Reshaping a nanobody against a Helicobacter DUF4325 protein

The target was a DUF4325 domain-containing protein from Helicobacter, possibly a single domain of it. Its binding site was a largely helical surface with adjoining loops.

Target sequence: MLNVAEIIGKNIGVTTEDGEKLHNKIKETYKEGQKIEVSFDKVMVISHFLNVAIGKLYFEFPETSWDSLDKDIVYRGLSEDDDSLLKKEVIETAKFQSKNPNKAEEIQRKVLRRK

Starting nanobody: QVQLVESGGGSVQAGGSLRLSCAASGNTFRILSFGWFRQAPGKEREGVAALDLYRGKTYYADSVKGRFTVSLDNAKNTVYLQMNSLKPEDTALYYCAATNYAVSRYWYLEAEYDYWGQGTQVTVSA

A model of the two together, with the target as the first chain:
């Protein structure tokens, strides 16, 4: 089990540096087919931390690994709102950006064309 | 490697309007969110408004909701803050911020944003 407070050395995950600490520990520990638990007990987080720590996995691992990342890494101790943020926004956005670098730019161009 | 430059600040009487602009340049193709922050003299910088481009969502502080509107225009990578019904308490240095991530419910926190402008002054007299 990976304890987030121990890995980042504090009870609030905010910065890129903190996110990278968790990110690297997950990468060191992750093996396809072996479940690992990541515990957020007594840790508050924001979107930026989650994007750096977890979202980035979906850029660094090939798409063929994404189902295993989803199933074998179990996140515990997040609030209901932050768990939803992680699964429905952080991971979903990372998968989209990883597959569609030109589409991300296209979305921005279309939005900037709004009247 | 992203630069943000605010403009459009100035002095206006209470009840007036201003439109702030934020021009983004550099490697802007990955920006997914913009935010507007403000800092009044002697106070901490606070989030005012944000735009999440990926989901098309806007966010506003309660103190400006209904008076301020964040938007984009056809000019590439330029974000606006339309400020209507201005009050003396809106007097502050206004900053544009941007990030490569969707900001969601934490849109008002400075730590969500990677890139910052130098600020433009807005002064609202009674």
């Amino acid at each position: 089990m990976l304890n987030v407070a121990e890995i980042i050395g504090k009870n609030i995950g905010v910065t890129t540096e903190d996110g990278e600490k968790l990110h690297n520990k997950i990468k060191e520990t992750y093996k396809e087919g072996q479940k690992i638990e990541v515990s957020f007990d007594k840790v508050m987080v924001i979107s930026h931390f989650l994007n750096v720590a977890i979202g980035k996995l979906y850029f660094e691992f090939p798409e063929t690994s994404w189902d295993s990342l989803d199933k074998d890494i179990v996140y515990r101790g997040l609030s209901e709102d932050d768990d939803s943020l992680l699964k429905k926004e952080v991971i979903e956005t990372a998968k989209f950006q990883s597959k569609n670098p030109n589409k991300a730019e296209e979305i921005q161009r279309k939005v900037l064309r709004r009247k | 490697q992203v630069q943000l430059v605010e403009s459009g600040g100035g002095s206006v009487q209470a009840g007036g309007s201003l439109r702030l602009s934020c021009a983004a340049s550099g490697n802007t193709f990955r920006i997914l969110s913009f935010g507007w922050f403000r800092q009044a003299p002697g106070k901490e910088r606070e989030g005012v408004a944000a735009l999440d481009l990926y989901r098309g969502k806007t966010y506003y502080a309660d103190s400006v909701k209904g008076r301020f509107t964040v938007s984009l225009d056809n000019a590439k990578n330029t974000v606006y803050l339309q400020m209507n019904s201005l009050k003396p308490e809106d007097t502050a240095l206004y900053y544009c911020a941007a990030t490569n991530y969707a900001v969601s419910r934490y849109w008002y926190l400075e730590a969500e944003y990677d890139y910052w402008g130098q600020g433009t002054q807005v002064t609202v007299s009674a």

Residues are numbered sequentially along each chain, without an antibody numbering scheme. Every structure and binding outcome here was computed, and none was measured. Each variant was made from the best design so far, the incumbent, and compared with it.

With F29L and R30Y in CDR1, the binder appeared in the model to match the incumbent. Position 29 only grazed target Ala104 with either side chain. Arg30 had brushed target Phe59 and Gln97, whereas tyrosine rested on target Pro101. These contacts seemed peripheral, and neither swap was kept.

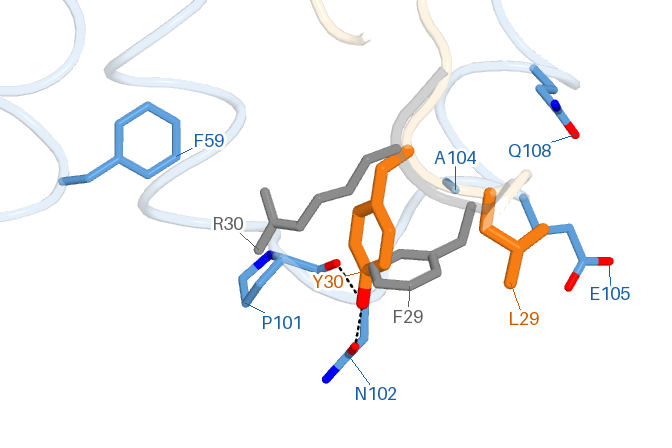
R30Y and F29L near target Pro101 and Ala104, with old side chains gray, new ones orange and target residues blue. Here and below, any dashes link polar atoms that lie close in one sampled model; the description keeps to bonds found in a majority of the models.

The CDR2 variant R55M was predicted to bind about as tightly as the incumbent. Arg55 had formed salt bridges with target Glu89 and Glu92 and a hydrogen bond to the target's Lys88 backbone. Methionine retained only the packing on Glu89, suggesting that the charge brought little net benefit. The incumbent stayed.

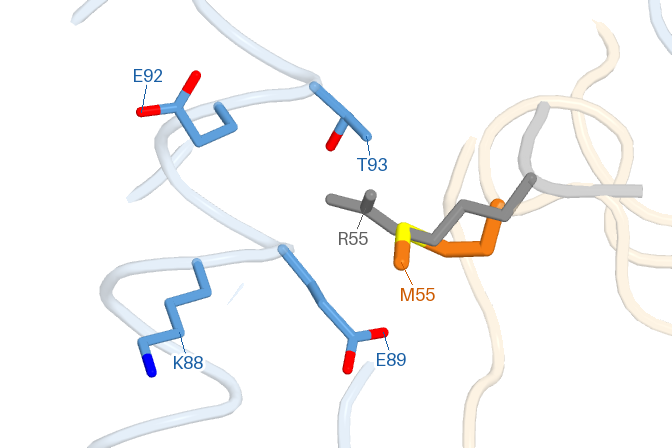
R55M with target Lys88, Glu89, Glu92 and Thr93.

Pairing I31Y in CDR1 with A102V in CDR3 was computed to be strongly stabilizing for binding. Ile31 had hardly reached target Gln108, and tyrosine found no lasting contact. Ala102 had skimmed target Ser47 and Asn51, while valine packed against target Glu89 and Val90 and made a backbone hydrogen bond with Asn51. Better filling by valine was a plausible cause, but the swaps were not tested apart. Both entered the new incumbent.

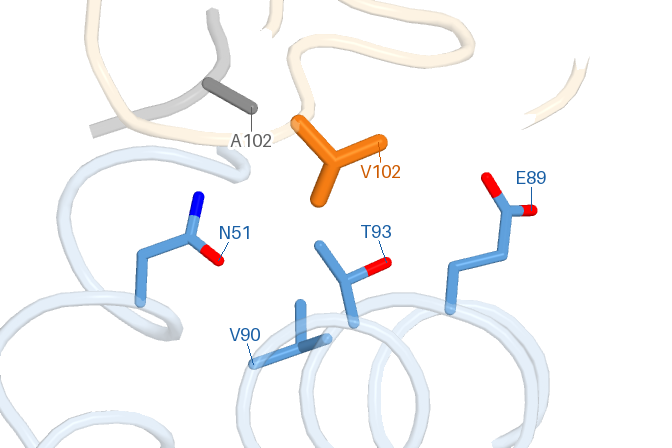
A102V among target Asn51, Glu89, Val90 and Thr93.

E112M in CDR3 was expected to weaken the complex greatly. Glu112 had lain against target Ile46, Ser47 and His48, hydrogen-bonding to the backbone of the last two. Methionine has similar reach but no carboxylate to accept such bonds. The variant could not be placed reliably and was discarded.

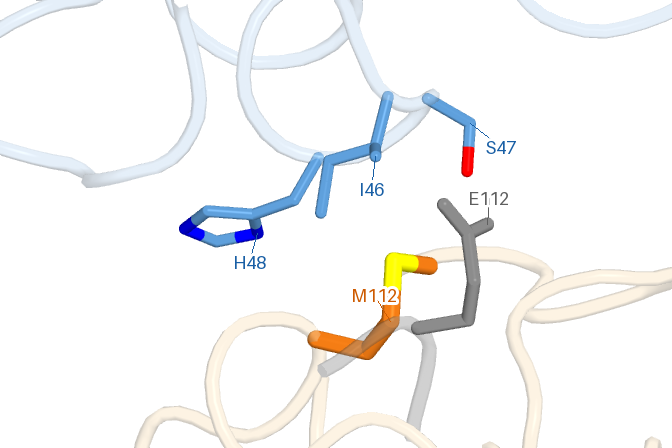
E112M beside target Ile46, Ser47 and His48.

Under Y106R, also in CDR3, predicted affinity fell steeply. Tyr106 had packed against target Ile46, Ser47, Asp82 and Leu85, with hydrogen bonds to Asp82 and the target's Val45 backbone. Flexible, charged arginine was probably a poor substitute for that flat ring and hydroxyl, though no trustworthy pose emerged. Tyrosine stayed.

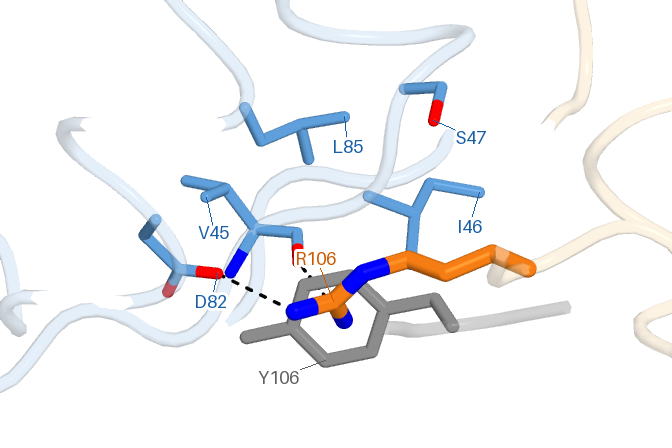
Y106R with target Val45, Ile46, Ser47, Asp82 and Leu85.

With V102F, the modelled binder fell far short of the incumbent. Phenylalanine extended valine's packing to target Leu85 and Thr93 but lost the backbone bond with Asn51. The binder's Asn100 and Val103 also lost their backbone bonds with target Gln97 and Ser47. The bulky ring apparently disturbed the loop, and it was rejected.

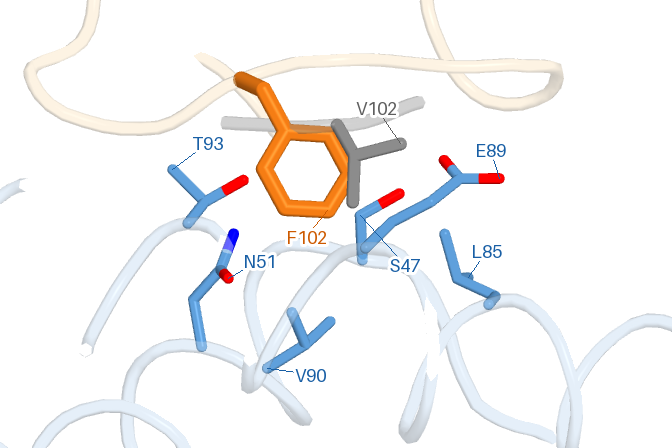
V102F amid target Ser47, Asn51, Leu85, Glu89, Val90 and Thr93.

The CDR3 variant D114E was predicted to bind more tightly. Asp114 had only brushed target His48, and the longer glutamate had no steady partner. Elsewhere, the binder's Leu72 came to rest on target Val111. The local contacts did not explain the gain, but this variant became the incumbent.

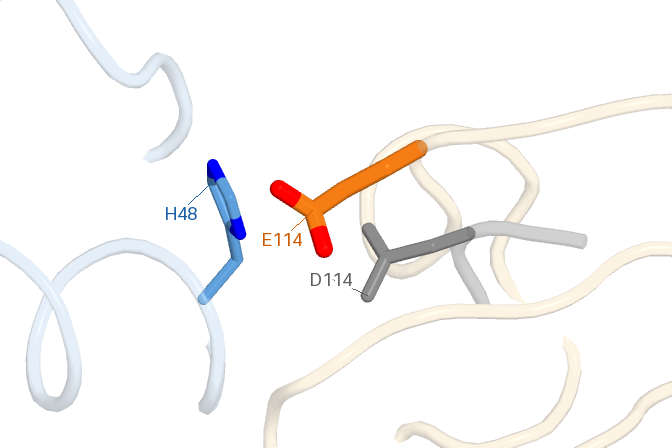
D114E near target His48.

E112L was computed to be severely destabilizing for binding. Leucine kept none of glutamate's packing or hydrogen bonds at target Ile46, Ser47 and His48, and the binder shifted on the target. A greasy side chain again seemed unable to replace a polar anchor, so Glu112 remained.

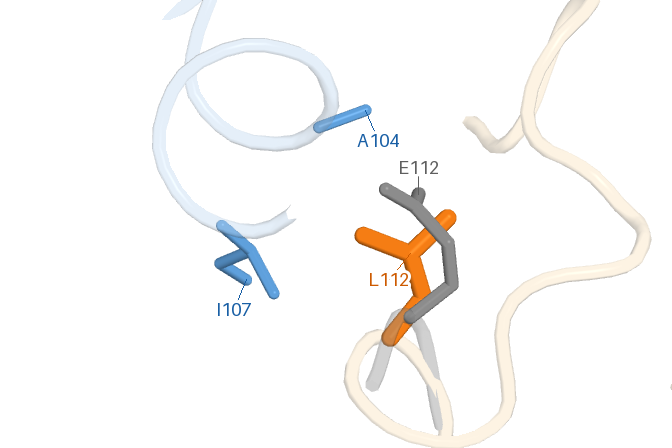
E112L with target Ala104 and Ile107, the old binder superposed on the new pose.

R105N in CDR3 was expected to loosen the complex considerably. Arg105 had packed on target Asp81 and formed salt bridges with Asp81 and Asp82. Short, neutral asparagine made no stable contact, implying that this acidic patch called for reach, positive charge or both. The swap was dropped.

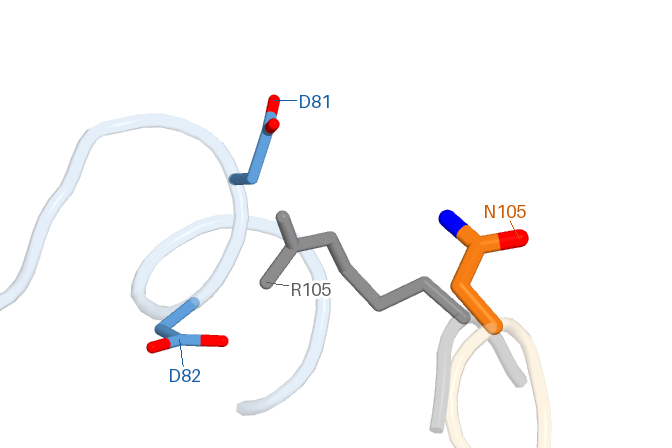
R105N opposite target Asp81 and Asp82.

Under N27D in CDR1 together with S104K in CDR3, predicted affinity dropped sharply. Position 27 lost its faint contact with target Ala104. Lysine replaced the hydrogen bond from Ser104 to target Glu89 with a salt bridge and packed on target Leu85, but the pose moved and the binder's Val102 left target Val90. Crowding by lysine was possible, although neither swap was isolated. Neither was kept.

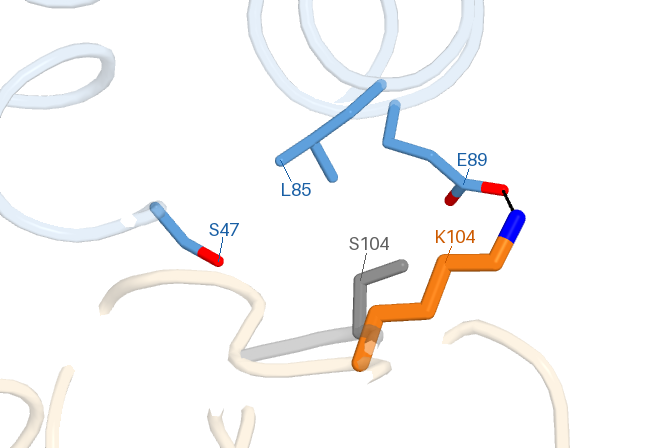
S104K with target Ser47, Leu85 and Glu89.

With R55M tried again, now on the updated incumbent, the binder was predicted to come out ahead. In this background Arg55 had hydrogen-bonded to target Thr93 and the backbone of Lys88 and Glu89, without its earlier salt bridges. Methionine again simply packed on Glu89, while the binder's Asp52 now lay near that like charge. The contacts gave no clear reason for the gain, though arginine's polar bonds looked dispensable both times. Met55 was carried forward.

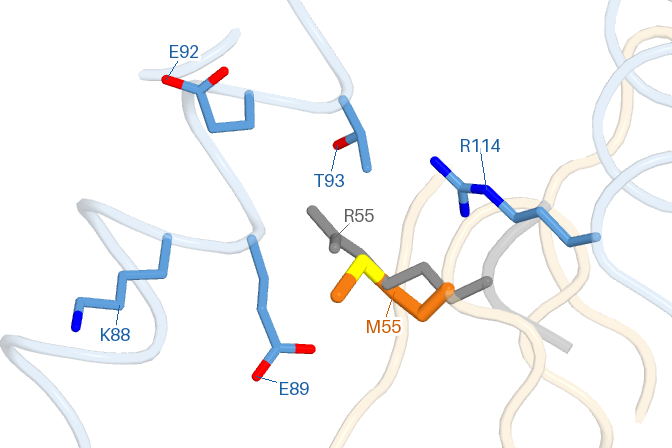
R55M with target Lys88, Glu89, Glu92, Thr93 and Arg114.

The Y106V variant was predicted to bind much more loosely and was set aside. Valine lacks both the hydroxyl available for target Val45 and Asp82 and the ring that had covered Ile46 and Leu85. As with arginine, the model found no dependable pose, suggesting that this site favored tyrosine's combination of shape and polarity.

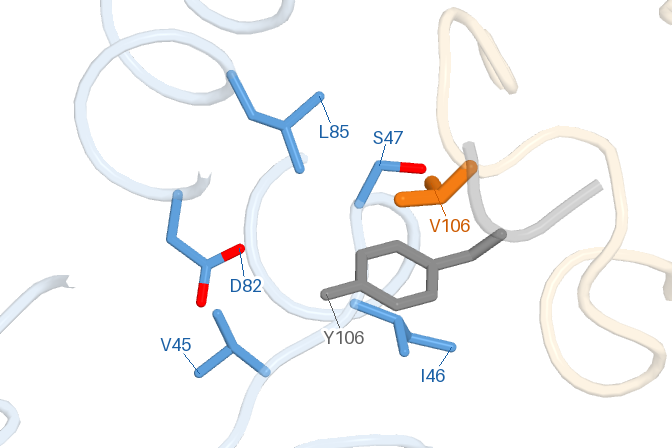
Y106V with target Val45, Ile46, Ser47, Asp82 and Leu85.

V102L was computed to destabilize binding markedly. Leucine preserved valine's contacts with target Asn51, Glu89 and Val90, yet the pose shifted, and the binder's Phe29 and Tyr54 lost their packing on target Ala104 and Lys110. Together with phenylalanine, this suggested little room for anything larger than valine, which stayed.

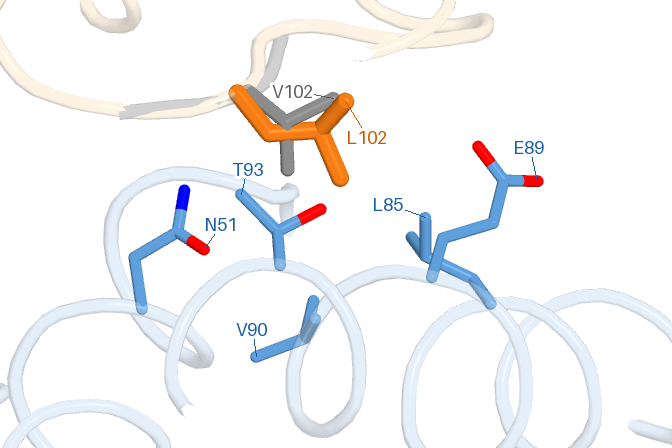
V102L among target Asn51, Leu85, Glu89, Val90 and Thr93.

Combining R105N and E112L was expected to weaken the complex greatly. The pair removed the side chains that had engaged target Asp81 and Asp82 and the backbone of Ser47 and His48, and no reliable pose resulted. This agreed with each swap's separate outcome, and the incumbent stood.

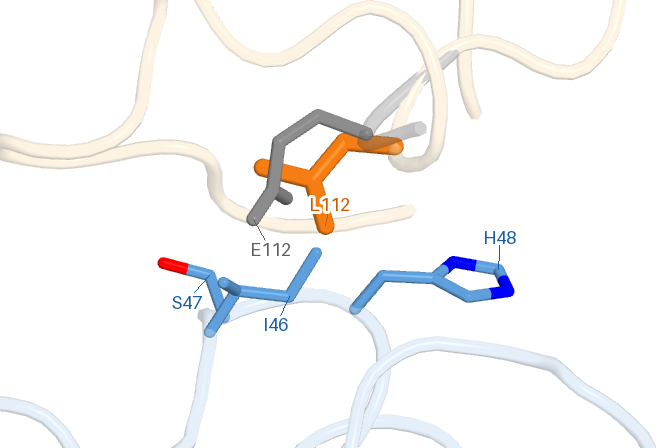
E112L with target Ile46, Ser47 and His48, the variant superposed on the earlier design's pose.

Under F29L and Y31T in CDR1, predicted affinity hardly moved. Leucine gave up phenylalanine's packing on target Ala104 and Gln108 and only grazed target Pro101, Asn102 and Lys103. Tyr31 had brushed target Ile107, whereas threonine made a backbone hydrogen bond with Lys103. Gains and losses may have balanced, and the swaps were not retained.

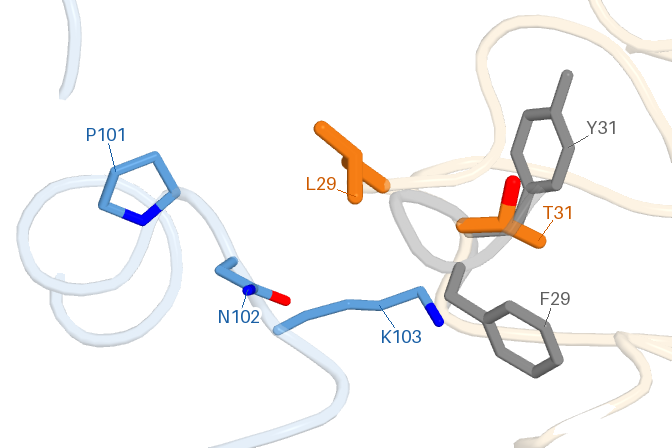
F29L and Y31T with target Pro101, Asn102 and Lys103, the old binder superposed on the new pose.

With E112G, the modelled binder did far worse than the incumbent. Glycine scarcely reached target His48. Although the binder's Ala111 gained a backbone bond there, its Tyr101 lost packing on target His48 and Val52, and its Arg105 lost the salt bridge to Asp81. Glutamate thus seemed to support neighboring contacts too, and it was retained.

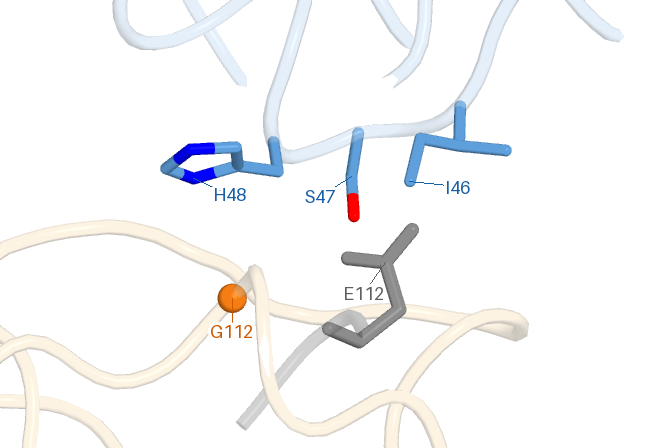
E112G beside target Ile46, Ser47 and His48.

The CDR1 variant L32F was predicted to bind much like the incumbent. Phenylalanine kept leucine's packing on target Gln97 and Ile107 and added Phe96, while the binder's Tyr54 lost its packing on target Lys110. The ring apparently fitted without net benefit, so leucine stayed.

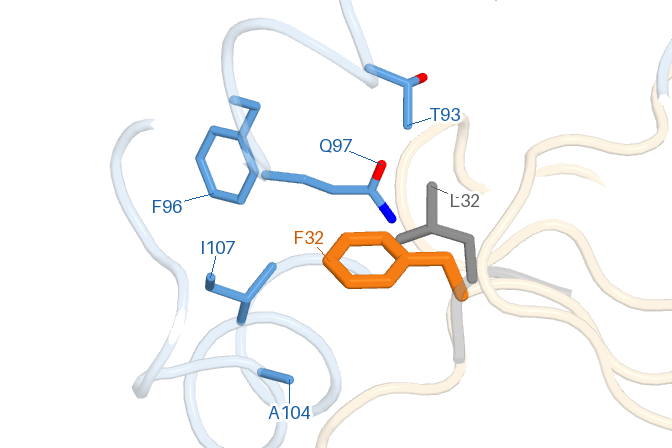
L32F with target Thr93, Phe96, Gln97, Ala104 and Ile107.

Y101F in CDR3 was computed to be roughly neutral for binding. Both rings packed against target His48, Asn51 and Val52, suggesting that this tyrosine's hydroxyl contributed little. The incumbent was unchanged.

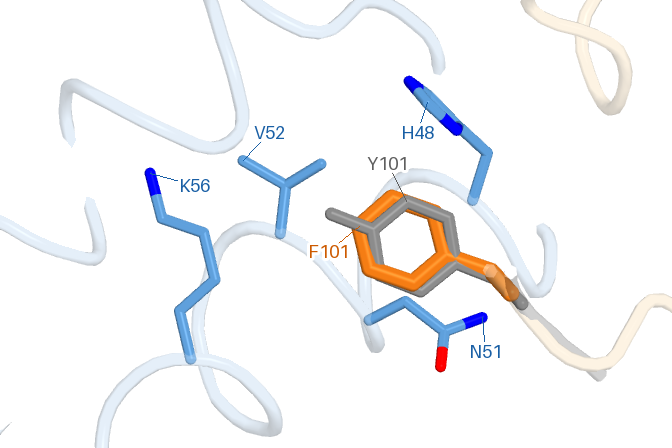
Y101F with target His48, Asn51, Val52 and Lys56.

The best design overall carried I31Y, R55M, A102V and D114E. It had a confidently modelled interface and was predicted to bind far better than the starting nanobody.

Final nanobody: QVQLVESGGGSVQAGGSLRLSCAASGNTFRYLSFGWFRQAPGKEREGVAALDLYMGKTYYADSVKGRFTVSLDNAKNTVYLQMNSLKPEDTALYYCAATNYVVSRYWYLEAEYEYWGQGTQVTVSA

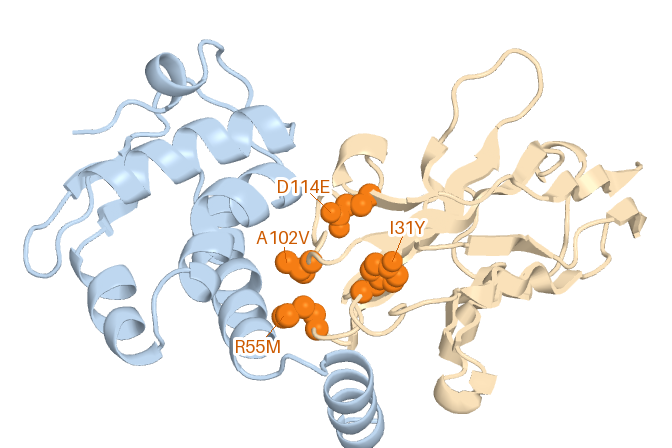
The final complex, with the target pale blue, the binder pale orange and side chains that differ from the start as orange spheres.

For this target, the predictions favored an interface carried by CDR3. They preferred glutamate at binder position 112 against the backbone of target Ser47 and His48, arginine at 105 facing target Asp81 and Asp82, and tyrosine at 106 between target Val45, Asp82 and Leu85. Position 102 suited compact valine against target Glu89 and Val90, while 101 accepted tyrosine or phenylalanine. Methionine at 55 and glutamate at 114 helped in the final lineage for unclear reasons, and CDR1 tolerated several swaps. The predictions argued against enlarging Val102, replacing Glu112, Arg105 or Tyr106, and pairing Lys104 with Asp27. Added contacts were not favored when they came with a disturbed CDR3.